# Tuning a minibinder against a DUF3347 domain-containing protein

The target was a DUF3347 domain-containing protein from Bacteroidota.

Target sequence: MKKTMIMLCLALVSWGATAQHDHAAHGAQASSEKMEPMFKDKALGSSYTHYIHLKNALVASDFQQAKSASESLVKALHNVKGSDKVHIEAAKVAQAGSLENQRKAFTALSNEMAALVKSGKLTKGKIYLDYCPMAFNNQGAYWLSETEEIRNPYLGESMLKCGEVKEAYIKGLGTLEKKEPMPMPSGGGHNH

Starting binder, 64 residues: SEEEDKRLLDYIMDKINNPKKRKEAIKELRELLKELESIKNPSERVKNMIKQAKWGLEYFEKKQ

All structures and binding outcomes here were predicted by computer, and none was measured in the laboratory.

## 1. E28G

The binder carrying E28G was predicted to bind far less well than the template, meaning the best design so far, here the starting sequence. Glu28, in the binder's second helix, had packed against the target's Ile6. With glycine there, the complex could not be modelled reliably. Glycine has no side chain to pack and tends to destabilize helices, and either effect may have contributed.

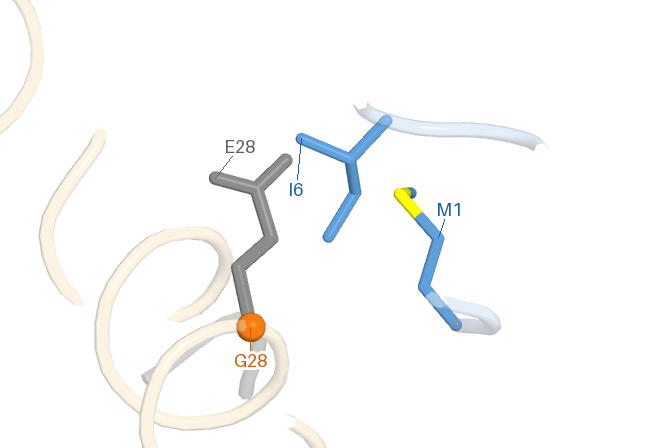
E28G laid onto the earlier design's pose near target Met1 and Ile6, with the old side chain gray, the new one orange and target residues blue. Only one of the repeated predictions is pictured each time, with dashes for its possible hydrogen bonds; only those that persist from model to model count as bonds in the text.

## 2. Q52V

Set against the template, the predicted affinity of Q52V came out far behind. Gln52, in the binder's third helix, had rested against target Met159 and Lys161 and hydrogen-bonded to the backbone of Lys161 and Cys162. The variant found no convincing placement. Valine's short, nonpolar side chain cannot form hydrogen bonds, which suggested that this loop needed a polar partner.

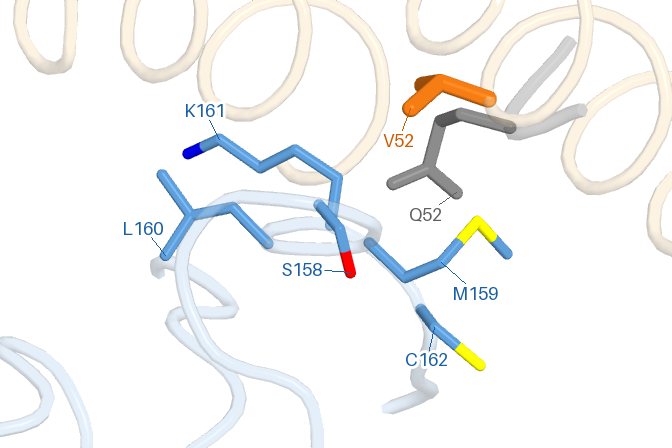
Q52V laid onto the earlier design's pose, beside target residues Ser158 to Cys162.

## 3. Q52K

Q52K sent predicted binding sharply downward. Lysine offered length and polarity, yet the binder's position on the target again became uncertain. Glutamine's amide can both donate and accept hydrogen bonds, whereas lysine only donates and would bring a positive charge near target Lys161. Reach alone seemed insufficient.

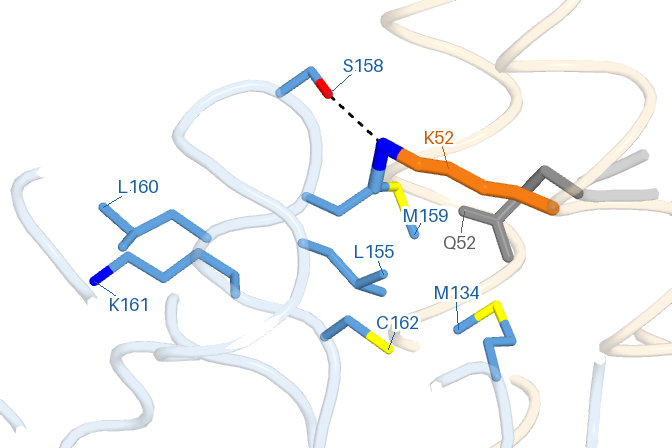
Q52K with target Met134, Leu155 and Ser158 to Cys162.

## 4. N17S

The affinity computed for N17S trailed the template's by a wide margin. Asn17, in the binder's first helix, had only grazed target Ile150, Gly163, Glu164 and Val165, but the serine variant gave no dependable complex. A shorter side chain may have fallen out of reach, although such faint contacts hardly explained so large a loss.

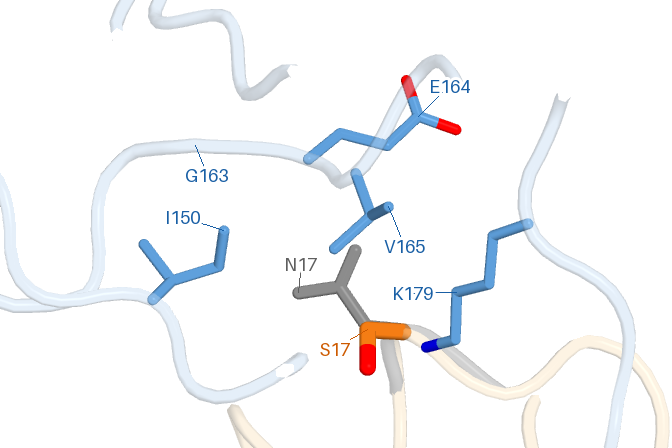
N17S laid onto the earlier design's pose, near target Ile150, Gly163, Glu164, Val165 and Lys179.

## 5. K6E

With K6E, the binder underperformed the template in predicted binding. Lys6, in the first helix, had brushed target Leu160, while glutamate made no lasting contact. The binder shifted: its Asn17 gained a hydrogen bond to the backbone of target Val165, and its Gln52 picked up packing on target Ser158 but lost it on Lys161. The charge reversal may have been unwelcome near a loop containing the target's acidic Glu157.

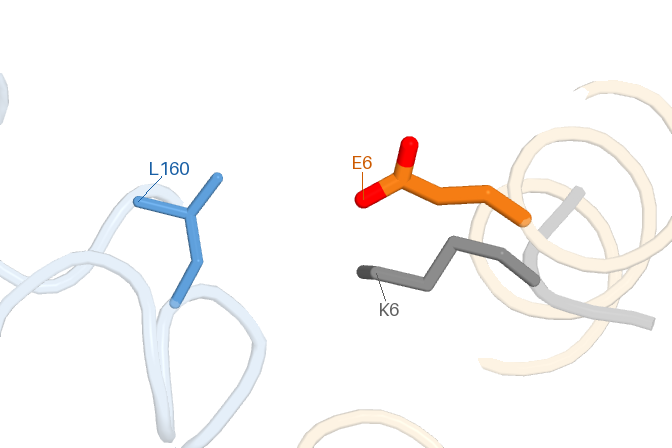
K6E beside target Leu160.

## 6. M13Q

In modelled affinity, M13Q finished well behind the template. Met13, in the first helix, had lain against target Lys161, and glutamine left the binding geometry unresolved. Lysine has a long hydrocarbon stem beneath its charged tip, and methionine probably covered that stem better than a polar amide could.

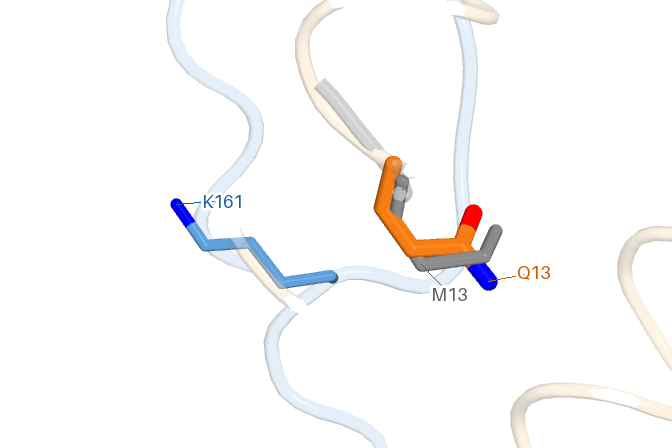
M13Q beside target Lys161.

## 7. Q52N

For Q52N, predicted binding fell steeply, and no trustworthy arrangement of the complex emerged. Asparagine keeps glutamine's amide but is one carbon shorter, so it may have been unable to reach the backbone of target Lys161 and Cys162. Together with the valine and lysine swaps, this implied that binder position 52 needed both the amide and the length.

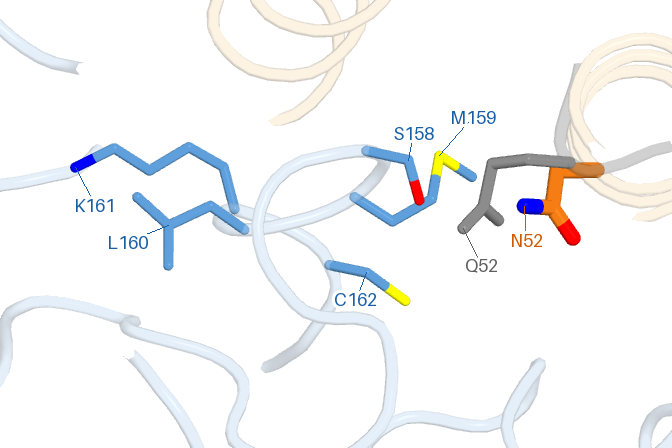
Q52N with target residues Ser158 to Cys162.

## 8. K6L

The predicted affinity conferred by K6L fell far short of the template's. Where the binder's lysine had skimmed target Leu160, leucine packed against Glu157 and Ser158 in a shifted pose. New packing was evidently no guarantee of improvement. Leucine and glutamate both removed the positive charge, a plausible common cause, though the original contact did not establish it.

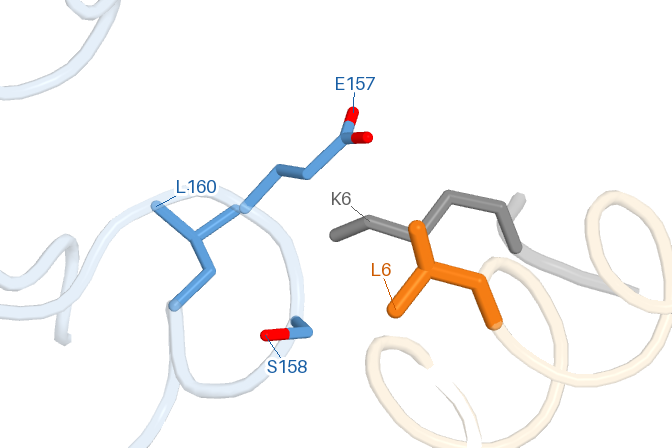
K6L with target Glu157, Ser158 and Leu160.

## 9. L57V

The binder bearing L57V was predicted to outperform the template. Neither leucine nor valine at this third-helix position touched the target consistently, so direct contacts did not explain the gain. The pose moved, perhaps because the smaller side chain changed how the binder's helices fitted together. L57V was carried forward into the new template.

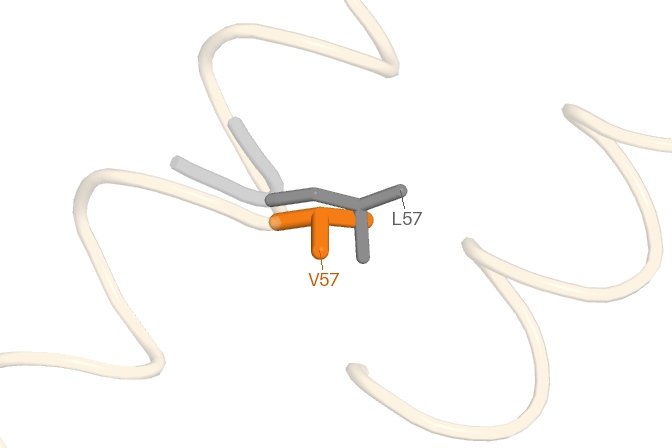
L57V, with no target residue close enough to be drawn.

## 10. K51A

Against this template, the computed affinity of K51A came out much lower. Lys51, in the third helix, had packed on target Met159, which alanine scarcely reached. The neighboring binder residue Gln52 also lost its hydrogen bond to the backbone of target Cys162. The lysine's long stem may have helped hold the loop where Gln52 could engage it.

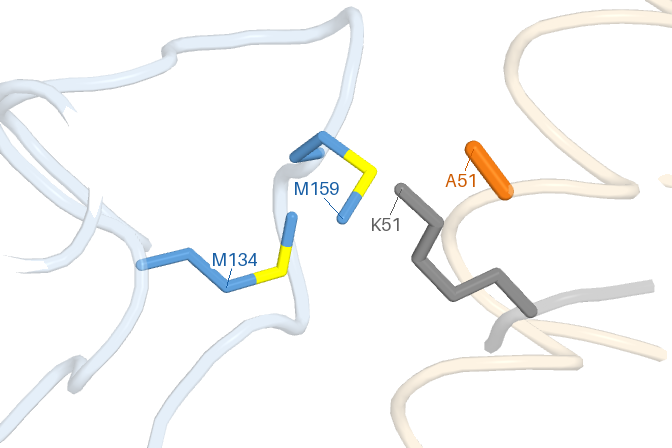
K51A with target Met134 and Met159.

## 11. K51G

K51G likewise drove predicted binding strongly downward, this time leaving no credible docked structure. Glycine removed the whole side chain that had met target Met159 and may also have loosened the helix. Since helix-friendly alanine had fared badly too, lost packing was the likelier shared explanation.

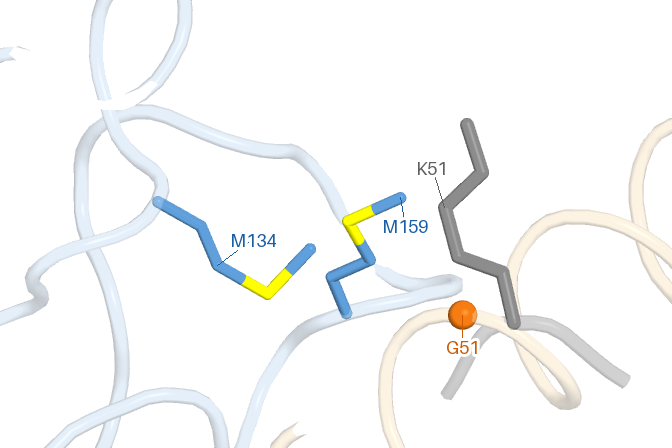
K51G with target Met134 and Met159.

## 12. N48D

The affinity predicted for N48D exceeded the template's. Asn48, in the third helix, had simply packed on target Ser158. Aspartate kept that contact, added a hydrogen bond to Ser158 and also packed on Met159. A carboxylate is a good acceptor for a serine hydroxyl, which may account for the benefit.

Elsewhere, binder Lys6 gained packing on target Glu157 and Ser158 and a hydrogen bond to the Glu157 backbone, while binder Trp55 lost touch with target Met159. N48D joined L57V in the template.

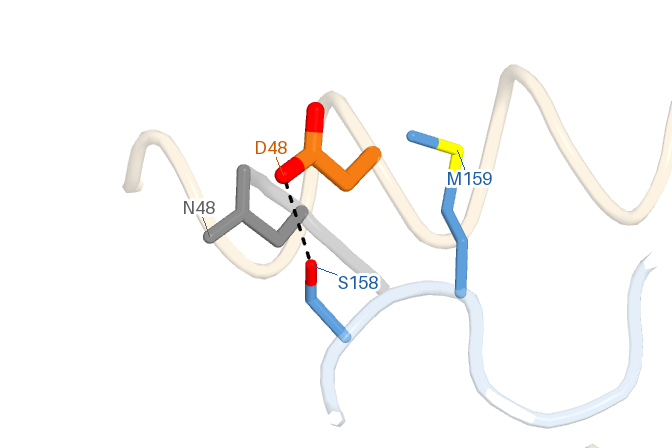
N48D with target Ser158 and Met159.

## 13. N17R

Carrying N17R, the binder surpassed the template in modelled binding. Asparagine had made only glancing contact with target Ile150, Gly163 and Glu164. Arginine packed on Ile150 and hydrogen-bonded to the backbone of Lys161 and Gly163. Its long side chain ends in a group suited to binding backbone carbonyls, so reach probably mattered, consistent with the loss seen for serine.

As the pose adjusted, binder Trp55 left target Cys162. Binder Lys63 lost its salt bridge to target Glu164 but also escaped the like charge of Lys166. N17R was kept in the template.

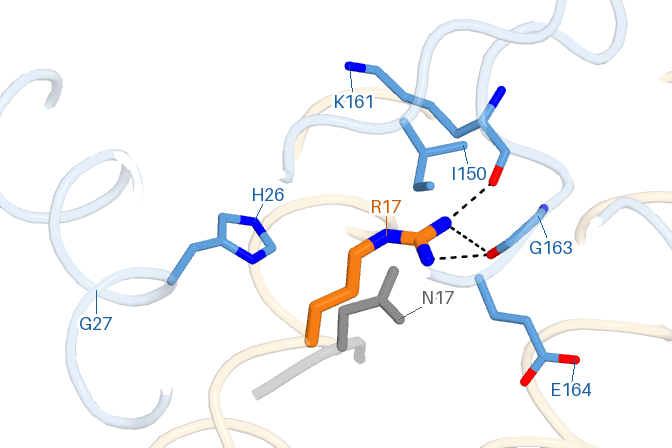
N17R with target His26, Gly27, Ile150, Lys161, Gly163 and Glu164.

## 14. D10G

The expected affinity of D10G came out far below the template's. Asp10, in the first helix, had packed against target Lys161, and glycine made only slight contact. The binder shifted, and its Trp55 regained target Cys162. However, binder Lys6 lost its hydrogen bond to the target's Glu157 backbone and its packing on Ser158, and binder Asp48 lost its hydrogen bond to Ser158. Removing one side chain, and perhaps softening the helix, appeared to unsettle contacts along the loop.

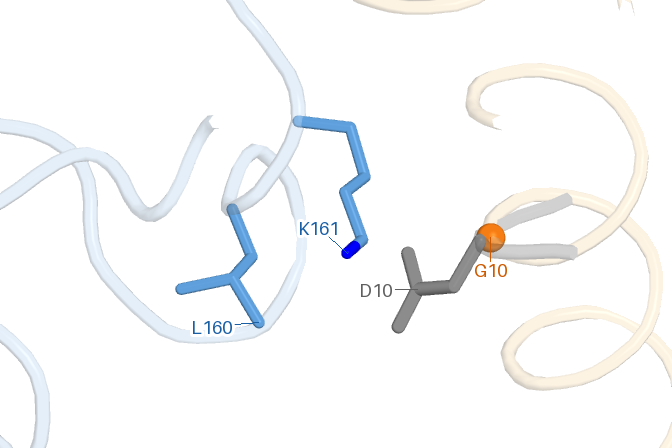
D10G with target Leu160 and Lys161.

## 15. R45F

R45F moved predicted binding in neither direction to any clear degree. Arg45, in the third helix, had formed a salt bridge with target Glu157, whereas phenylalanine packed on Glu157 and Ser158. In the altered pose, binder Lys6 lost its salt bridge and backbone hydrogen bond to Glu157, along with its packing on Ser158. The ring's packing may have offset these losses. The template retained arginine.

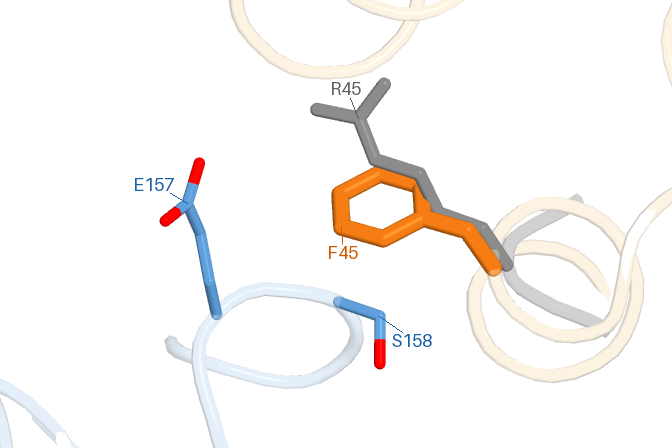
R45F with target Glu157 and Ser158.

## 16. Y59F

The computed affinity of Y59F trailed that of the template. Tyr59, in the third helix, had both packed on and hydrogen-bonded to target Glu164. Phenylalanine, lacking the hydroxyl, preserved only the packing, which pointed to that bond as useful.

The pose also changed. Binder Lys51, Trp55 and Lys63 recovered contacts with target Met159, Cys162 and Glu164, respectively, while binder Lys6, Asp14 and Asp48 lost packing on target Ser158, Lys161 and Met159. The hydrogen bond may therefore have been only part of the cost.

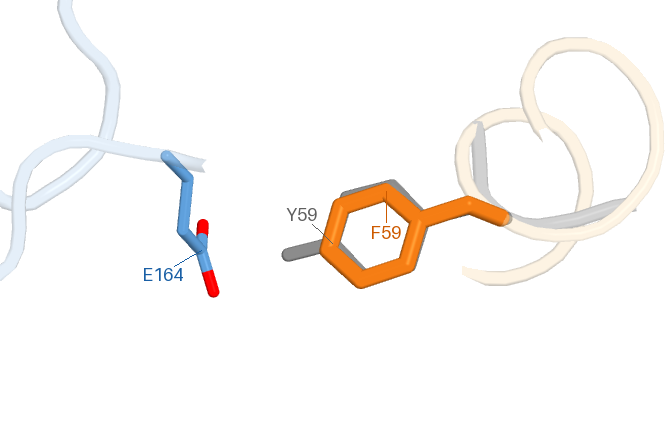
Y59F beside target Glu164, with the old binder laid onto the new pose.

## 17. K6L

Placed in the updated template, K6L was predicted to underperform it. Binder Lys6 by now packed on target Glu157 and Ser158, formed a salt bridge with Glu157 and hydrogen-bonded to its backbone. Leucine kept only the packing, and the pose shifted, returning binder Trp55 to target Cys162. As with the earlier swaps here, lysine's charged tip seemed to supply something its replacement could not.

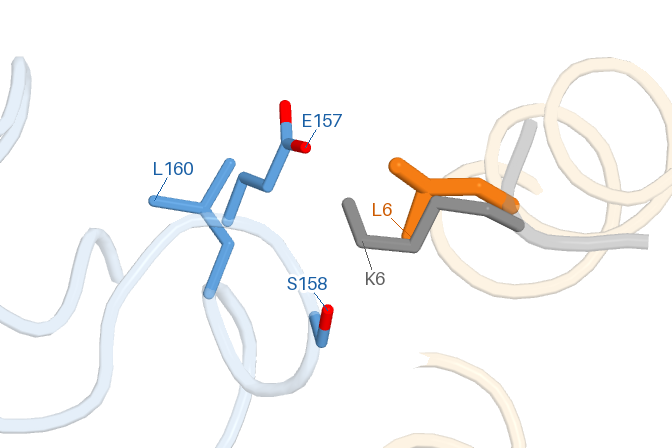
K6L in the updated template, with target Glu157, Ser158 and Leu160.

## The resulting design

The best design overall was variant 13, carrying N17R+N48D+L57V. It was predicted to bind far better than the starting sequence, with a confidently modelled interface.

Final sequence: SEEEDKRLLDYIMDKIRNPKKRKEAIKELRELLKELESIKNPSERVKDMIKQAKWGVEYFEKKQ

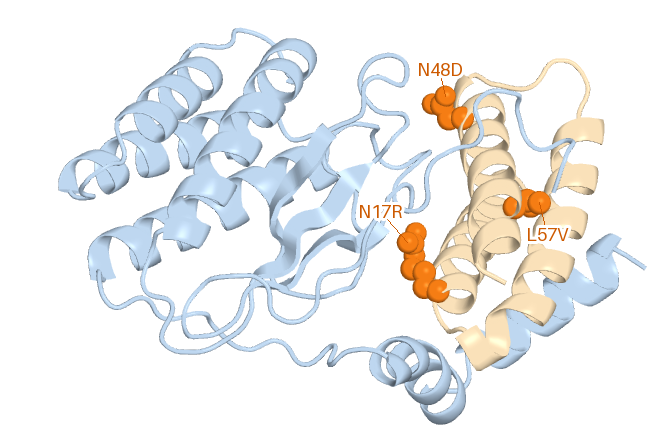
The whole final complex, with the target pale blue, the binder pale orange and the side chains that differ from the start as orange spheres.

## What the predictions favored

The interface centered on the target's stretch from Glu157 to Glu164, mostly loop, held by the binder's first and third helices. The predictions favored side chains able to reach its backbone: glutamine at binder position 52, where no replacement was tolerated, and arginine at 17. They also favored an acceptor, Asp48, for target Ser158 and a hydroxyl-bearing ring, Tyr59, for target Glu164.

Target Lys161 was best served by binder Met13 and Asp10, alongside an untested salt bridge from Asp14. Near target Glu157, lysine was preferred at binder position 6, while 45 accepted arginine or phenylalanine. Binder Trp55 packed on target Pro133, Met134 and Gly163 but was never swapped. Away from the interface, valine was favored over leucine at 57 for reasons that remained unclear.

The predictions argued against glycine at binder positions 10, 28 and 51, against shortening the side chains at 17, 51 or 52, against a polar glutamine at 13, and against removing the charge at 6 or the hydroxyl at 59. Glu28 and Lys51 made no steady target contact in the final complex, so their value rested on swaps in earlier templates.